The starting design was an antibody Fv modelled against a BolA family transcriptional regulator, with its loops lying across the target's strands and an adjoining acidic loop.

Target sequence: MAMAATDIERLIKEAFPDAVVVIEDLAGDGDHYSARVTSQAFAGKSRVQQHQMVYSALKGQMGGVLHALALETSLPK

Starting design: VH: EVQLQESGPGLVKPGGSLSLSCAASGFTFTNYIMSWVRQTPERGLEWVAYIDERGKKKYAPSTVKGRFTVSRDNAKNTLYLQMNSLTSEDTAVYYCAATDLGTYIGFEYWGQGTLVTVSS VL: DIQMTQSPASLSASVGDRVTITCRASENVNYRLAWYQQKPGKSPKLLVYNIDRLQEGVPSRFSGSGSGTDFSLTISSLQPEDFATYYCQHYLGFTSTFGSGTKLEIK

Predicted complex (target, then binder):
Amino acid sequence: MAMAATDIERLIKEAFPDAVVVIEDLAGDGDHYSARVTSQAFAGKSRVQQHQMVYSALKGQMGGVLHALALETSLPK
Amino acid sequence: EVQLQESGPGLVKPGGSLSLSCAASGFTFTNYIMSWVRQTPERGLEWVAYIDERGKKKYAPSTVKGRFTVSRDNAKNTLYLQMNSLTSEDTAVYYCAATDLGTYIGFEYWGQGTLVTVSS
Amino acid sequence: DIQMTQSPASLSASVGDRVTITCRASENVNYRLAWYQQKPGKSPKLLVYNIDRLQEGVPSRFSGSGSGTDFSLTISSLQPEDFATYYCQHYLGFTSTFGSGTKLEIK
């Protein structure tokens, strides 16, 4: 069962309540997504650490129902 | 070290066919979308096709008109382009390129290019 | 299909100059806009992605900017190694279109 874009957004916002999350269905196929995630929680973290924090927020859904997720992480302006 | 290596150059008469390959190493091939791009001095860079990790594909509609087929063999880490009904307008340097599904930042890796010449 | 209109087609400049190359998309590319440098006989090299994000290893004198459908690449102080052809690209929806290129030559 594929994971809906709204479920991806919900899990990320649960882990990072201040986050601004923009989900894109990259090919319109419900199978390849990107997430742009802005949160103060990323302060002082490397890009790899920030991406790992987001993947952890998905609670093991990567590799199961969520096939592919591209990430861009940033701090609030 | 990431490498993309296209097959060697080809010379084909108009109406003929040619198959290109691109051998990939230094990364997990199934984490990448693979693309073909061609180039001439007159037209610059022209995107030809992509193929995703599951074999779904699309072609540039104005460039190829159903004459080209992209495919990949994930067990061999190899991308292919079958080109049929070739004309002189298909003469170009052909590049393979790779896009990471984890970041999606454009064409991060490129092969060195291979010249295809369509001439009588 | 999304058209990418790039200008100028060619540009002559001196070492130390600030140069700006522009690119216009015919429709929204959802920030999936990249810039490439290509030297004669070489493959293109990614410089900038997602409008304004600098690829690793690219000198800080390069920068991207833009919004909507209008985008720019700026080199703040031109170096001898920057003489090349530059291309913009959209990569929305796994598809792609390149601009026609800008050839940057030394004056």

Binder residues are marked HC (heavy chain) or LC (light chain) and numbered sequentially along each chain, while unmarked residues belong to the target. The second HC loop faced D29, D31, H32 and H67, and the third made a backbone hydrogen bond with L71. The LC loops covered E24, L26, S34, R36 and E72. All structures and outcomes here were computed, and none was confirmed by experiment.

## Round 1: HC L101D and HC G102V

HC L101 rested against H32, and HC G102 supplied the backbone bond to L71. Replacing both was predicted to be strongly deleterious. No reliable pose emerged, so the cause was uncertain, but a charge at a packing site or a branched residue in place of flexible glycine could have upset the loop.

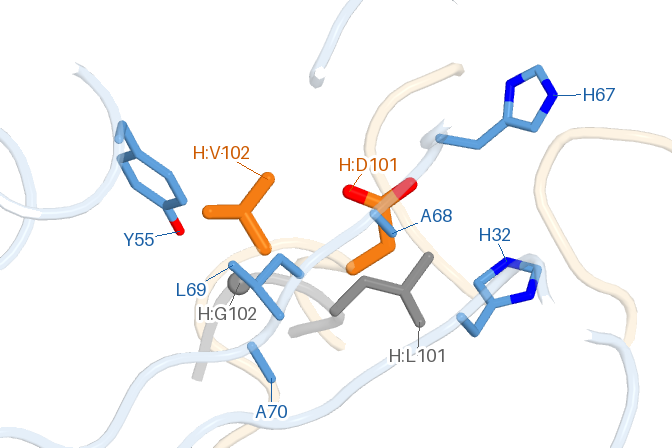
HC L101D and HC G102V near H32, Y55 and H67 to A70, with old side chains in gray, new ones in orange and target residues in blue. In every panel, a dashed line is a polar contact in that particular model; the text goes by what most predictions agree on, which may be fewer bonds.

## Round 2: HC E53N and LC R32E

HC E53 hydrogen-bonded to H32 and H67, while LC R32 had a salt bridge to E24 and a hydrogen bond to S34. The variant was predicted to bind far worse and could not be placed with confidence. Pointing an acid at E24 plausibly caused repulsion, although the HC edit may have contributed.

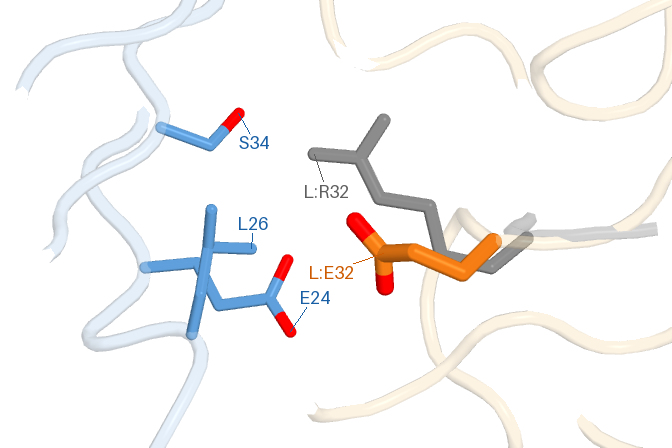
LC R32E beside E24, L26 and S34.

## Round 3: LC N50H

LC N50 formed a hydrogen bond with E72. Histidine was predicted to be neutral here, and the starting design was kept. The ring only grazed E72, suggesting that the original bond mattered little.

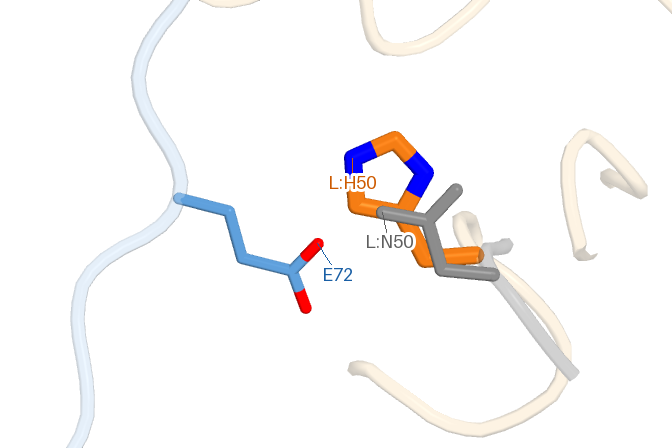
LC N50H beside E72.

## Round 4: HC K57R

HC K57 had no lasting contact with the target. With arginine, the design was predicted to bind about as well, so the edit was dropped. HC R57 did reach D29 and D31 and formed salt bridges with both. Such pairs may gain little when they replace good interactions with water.

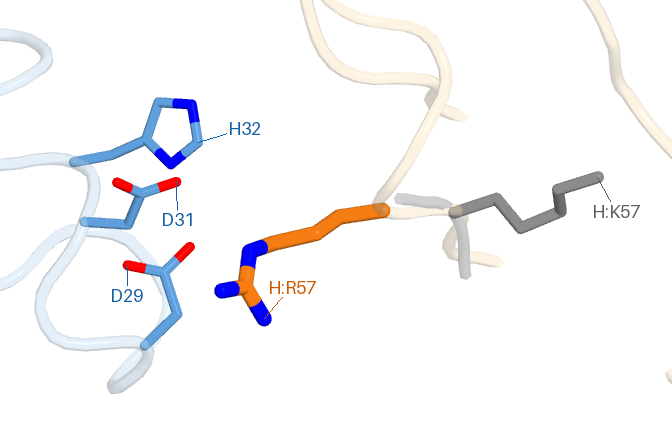
HC K57R near D29, D31 and H32, with the old binder laid onto the new pose.

## Round 5: HC R54H and LC G93I

HC R54 paired with D31 and hydrogen-bonded to H67, whereas LC G93 just brushed L26. Together the edits were predicted to be highly deleterious, leaving no trustworthy pose. The lost charge or crowding by isoleucine might have been responsible, but the two could not be separated.

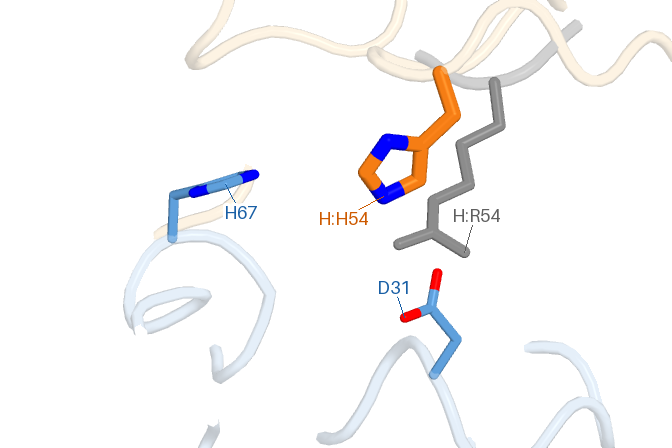
HC R54H near D31 and H67.

## Round 6: LC R32Y

This edit replaced the arginine that engaged E24 and S34. It was predicted to be neutral and was not retained. Tyrosine kept a hydrogen bond to S34 and lay against E24 and L26, so added packing probably offset the missing salt bridge.

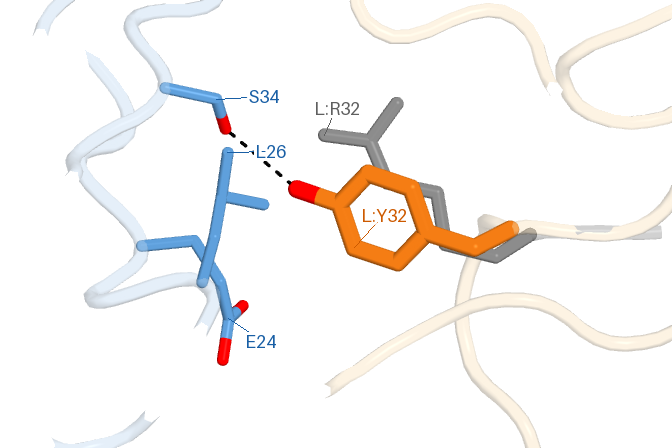
LC R32Y with E24, L26 and S34.

## Round 7: HC L101F and HC I105A

HC L101 touched H32, and HC I105 made no consistent target contact. The pair was predicted to bind worse than the starting design. Phenylalanine spread across L26, H32, Y33 and H67 to L69, while alanine stayed out of contact. The wider footprint did not explain the loss, which may have come from strain, weaker loop support or the new proximity of LC R53 to the similarly charged R47.

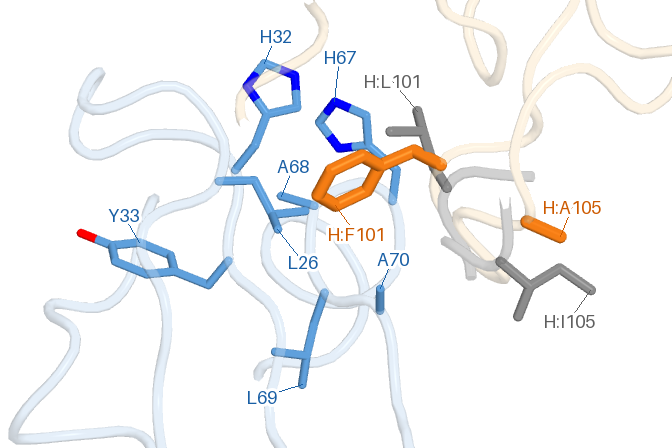
HC L101F and HC I105A with L26, H32, Y33 and H67 to A70.

## Round 8: HC D52W and HC Y104W

HC D52 sat near another acid, D29, and HC Y104 leaned on L26. The double tryptophan variant was predicted to bind much worse. It had no dependable pose, perhaps because one or both large rings did not fit.

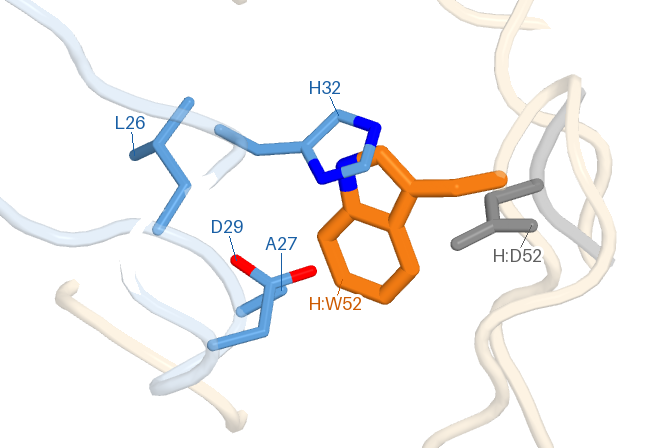
HC D52W near L26, A27, D29 and H32.

## Round 9: HC T103R and LC L92K

Both original residues made only glancing contacts, HC T103 with A70 and L71, and LC L92 with E24. These edits were predicted to be beneficial, and both entered the best design so far. HC R103 packed against R47 despite their like charges, while LC K92 found no steady partner. Arginines can stack, and lysine may have favored the nearby acidic surface from a distance, but neither edit was tested alone.

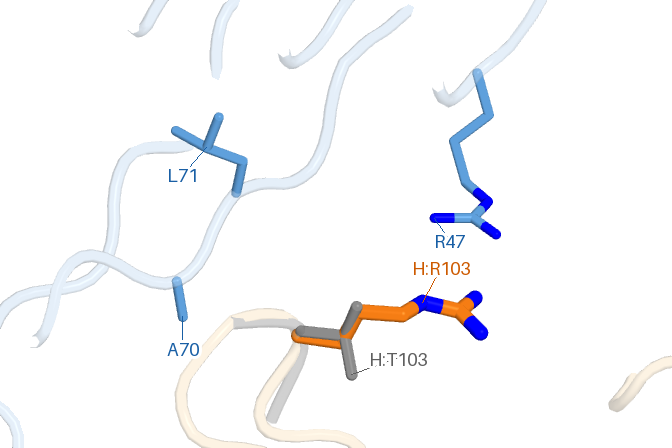
HC T103R with R47, A70 and L71.

## Round 10: LC Y31H

LC Y31 lay against R36. The histidine variant was predicted to bind better and became the best design so far. LC H31 kept that contact and added packing and a hydrogen bond with E72, whose salt bridge moved from LC R53 to LC R32. The smaller ring seemed to allow a better polar network over the strands.

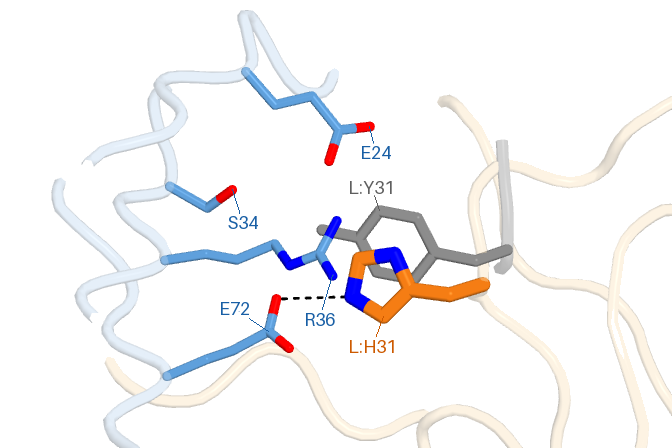
LC Y31H among E24, S34, R36 and E72.

## Round 11: LC N50H

LC N50 still hydrogen-bonded to E72 in the updated design. Once again histidine was predicted to be neutral, and asparagine stayed. This time the ring packed against E72, apparently an even trade for the bond.

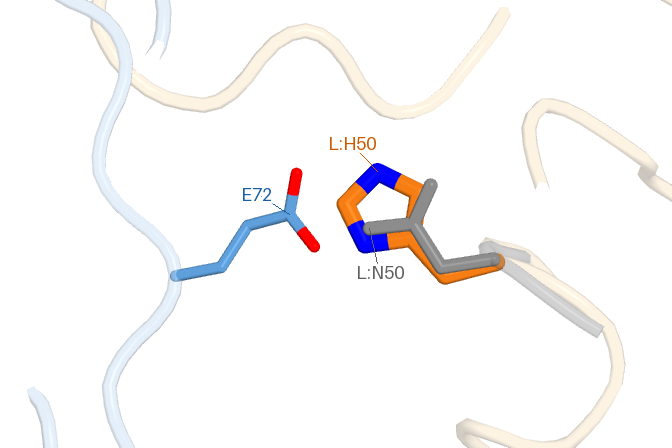
LC N50H next to E72.

## Round 12: HC R54Q and HC G102R

HC R54 packed and formed a salt bridge with D31, and HC G102 held L71 through its backbone. The combination was predicted to be beneficial, so both edits were carried forward. HC Q54 hardly reached D31, and HC R102 preserved the backbone bond. These contacts did not account for the gain, though they showed that this design could do without both the glycine and that salt bridge.

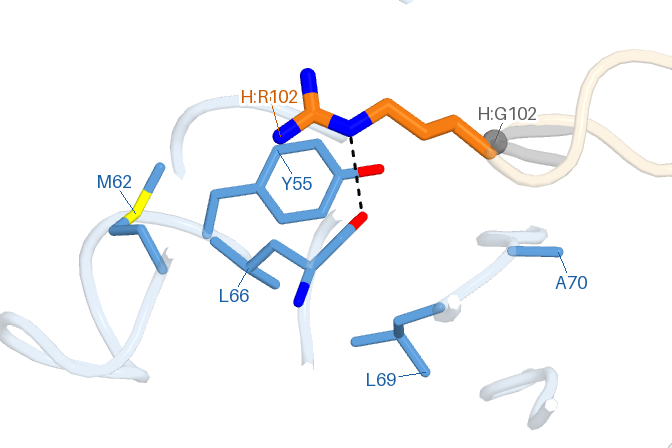
HC G102R near Y55, M62, L66, L69 and A70.

## Round 13: LC R32Y and LC F94H

By now LC R32 bridged E24 and E72 as well as bonding to S34, and LC F94 covered L26, A27 and H32. Changing both was predicted to be strongly deleterious. LC Y32 contacted E24 and L26 but lost E72 and S34, and LC H94 lost H32. HC L101 also gave up its H32 packing and a backbone bond to A70, and HC R103 stopped packing on R47. The earlier neutral result for LC R32Y cast suspicion on LC F94H, but the arginine had since gained a partner and might have become harder to replace.

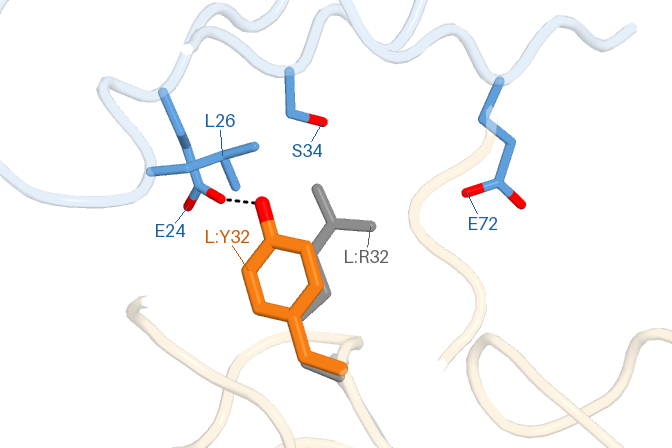
LC R32Y with E24, L26, S34 and E72.

## Round 14: HC K56L and HC R102I

In the best design so far, HC K56 formed salt bridges with D29 and D31, and HC R102 bonded to the L71 backbone. The edited design was predicted to bind far worse. Leucine lost hold of the acidic loop. Isoleucine kept the L71 bond, but the neighboring HC L101 bond to A70 and HC R103 packing on R47 disappeared. Lost charge pairing, a loop distorted by branching, or both could explain this.

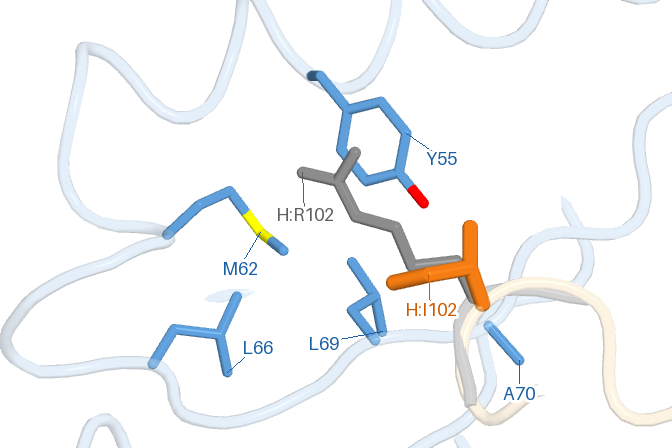
HC R102I near Y55, M62, L66, L69 and A70.

## Round 15: HC R103F and LC N30F

HC R103 rested on R47, and LC N30 hydrogen-bonded to E24. Two phenylalanines were predicted to be deleterious. HC F103 contacted H51 instead of R47, and LC F30 met E24 without a hydrogen bond. Nonpolar rings probably suited these charged surroundings less well, though the share of each was unknown.

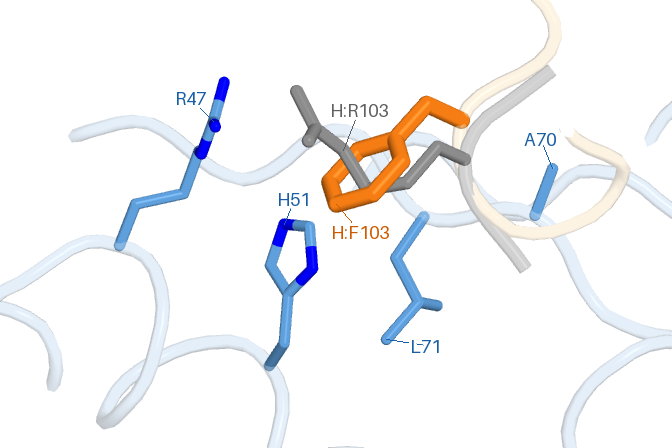
HC R103F with R47, H51, A70 and L71.

## Round 16: HC L101Y

HC L101 packed against H32 and bonded to the A70 backbone. With this single edit, the design was predicted to bind far worse. Tyrosine touched H32 and A68, but the A70 bond was lost, along with the HC R102 bond to L71 and the HC R103 packing on R47. The larger ring likely pushed the loop off the target strand.

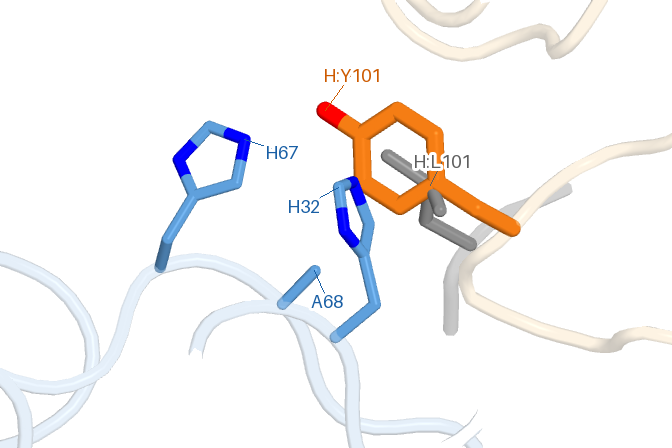
HC L101Y near H32, H67 and A68.

## The resulting design and what the target favored

The best design overall came from round 12 and was predicted to bind far better than the start. It carried HC R54Q, HC G102R, HC T103R, LC Y31H and LC L92K.

Final design: VH: EVQLQESGPGLVKPGGSLSLSCAASGFTFTNYIMSWVRQTPERGLEWVAYIDEQGKKKYAPSTVKGRFTVSRDNAKNTLYLQMNSLTSEDTAVYYCAATDLRRYIGFEYWGQGTLVTVSS VL: DIQMTQSPASLSASVGDRVTITCRASENVNHRLAWYQQKPGKSPKLLVYNIDRLQEGVPSRFSGSGSGTDFSLTISSLQPEDFATYYCQHYKGFTSTFGSGTKLEIK

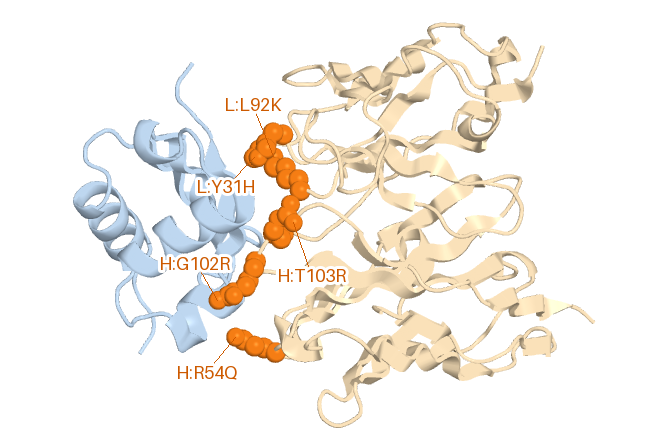
The whole final complex, with the target in pale blue, the binder in pale orange and side chains that differ from the start as orange spheres.

The predictions favored a third HC loop paired backbone to backbone with A70 and L71, with leucine at HC 101 and arginines at HC 102 and HC 103. Over E24, S34 and E72 they favored polar partners, namely LC N30, LC H31 and LC R32, with the histidine the only gain traced to a single edit. The best design also placed a positive HC K56 against D29 and D31, and the aromatic HC Y104 and LC F94 against L26, although these were changed only in paired edits.

The clearest thing to avoid was an aromatic ring at HC 101. Paired edits also argued, less firmly, against an acid at HC 101 or LC 32, valine or isoleucine at HC 102, and nonpolar replacements for the residues facing charged target groups. Extra contacts alone did not ensure better predicted binding, and the favored designs kept both their backbone pairing and their polar network.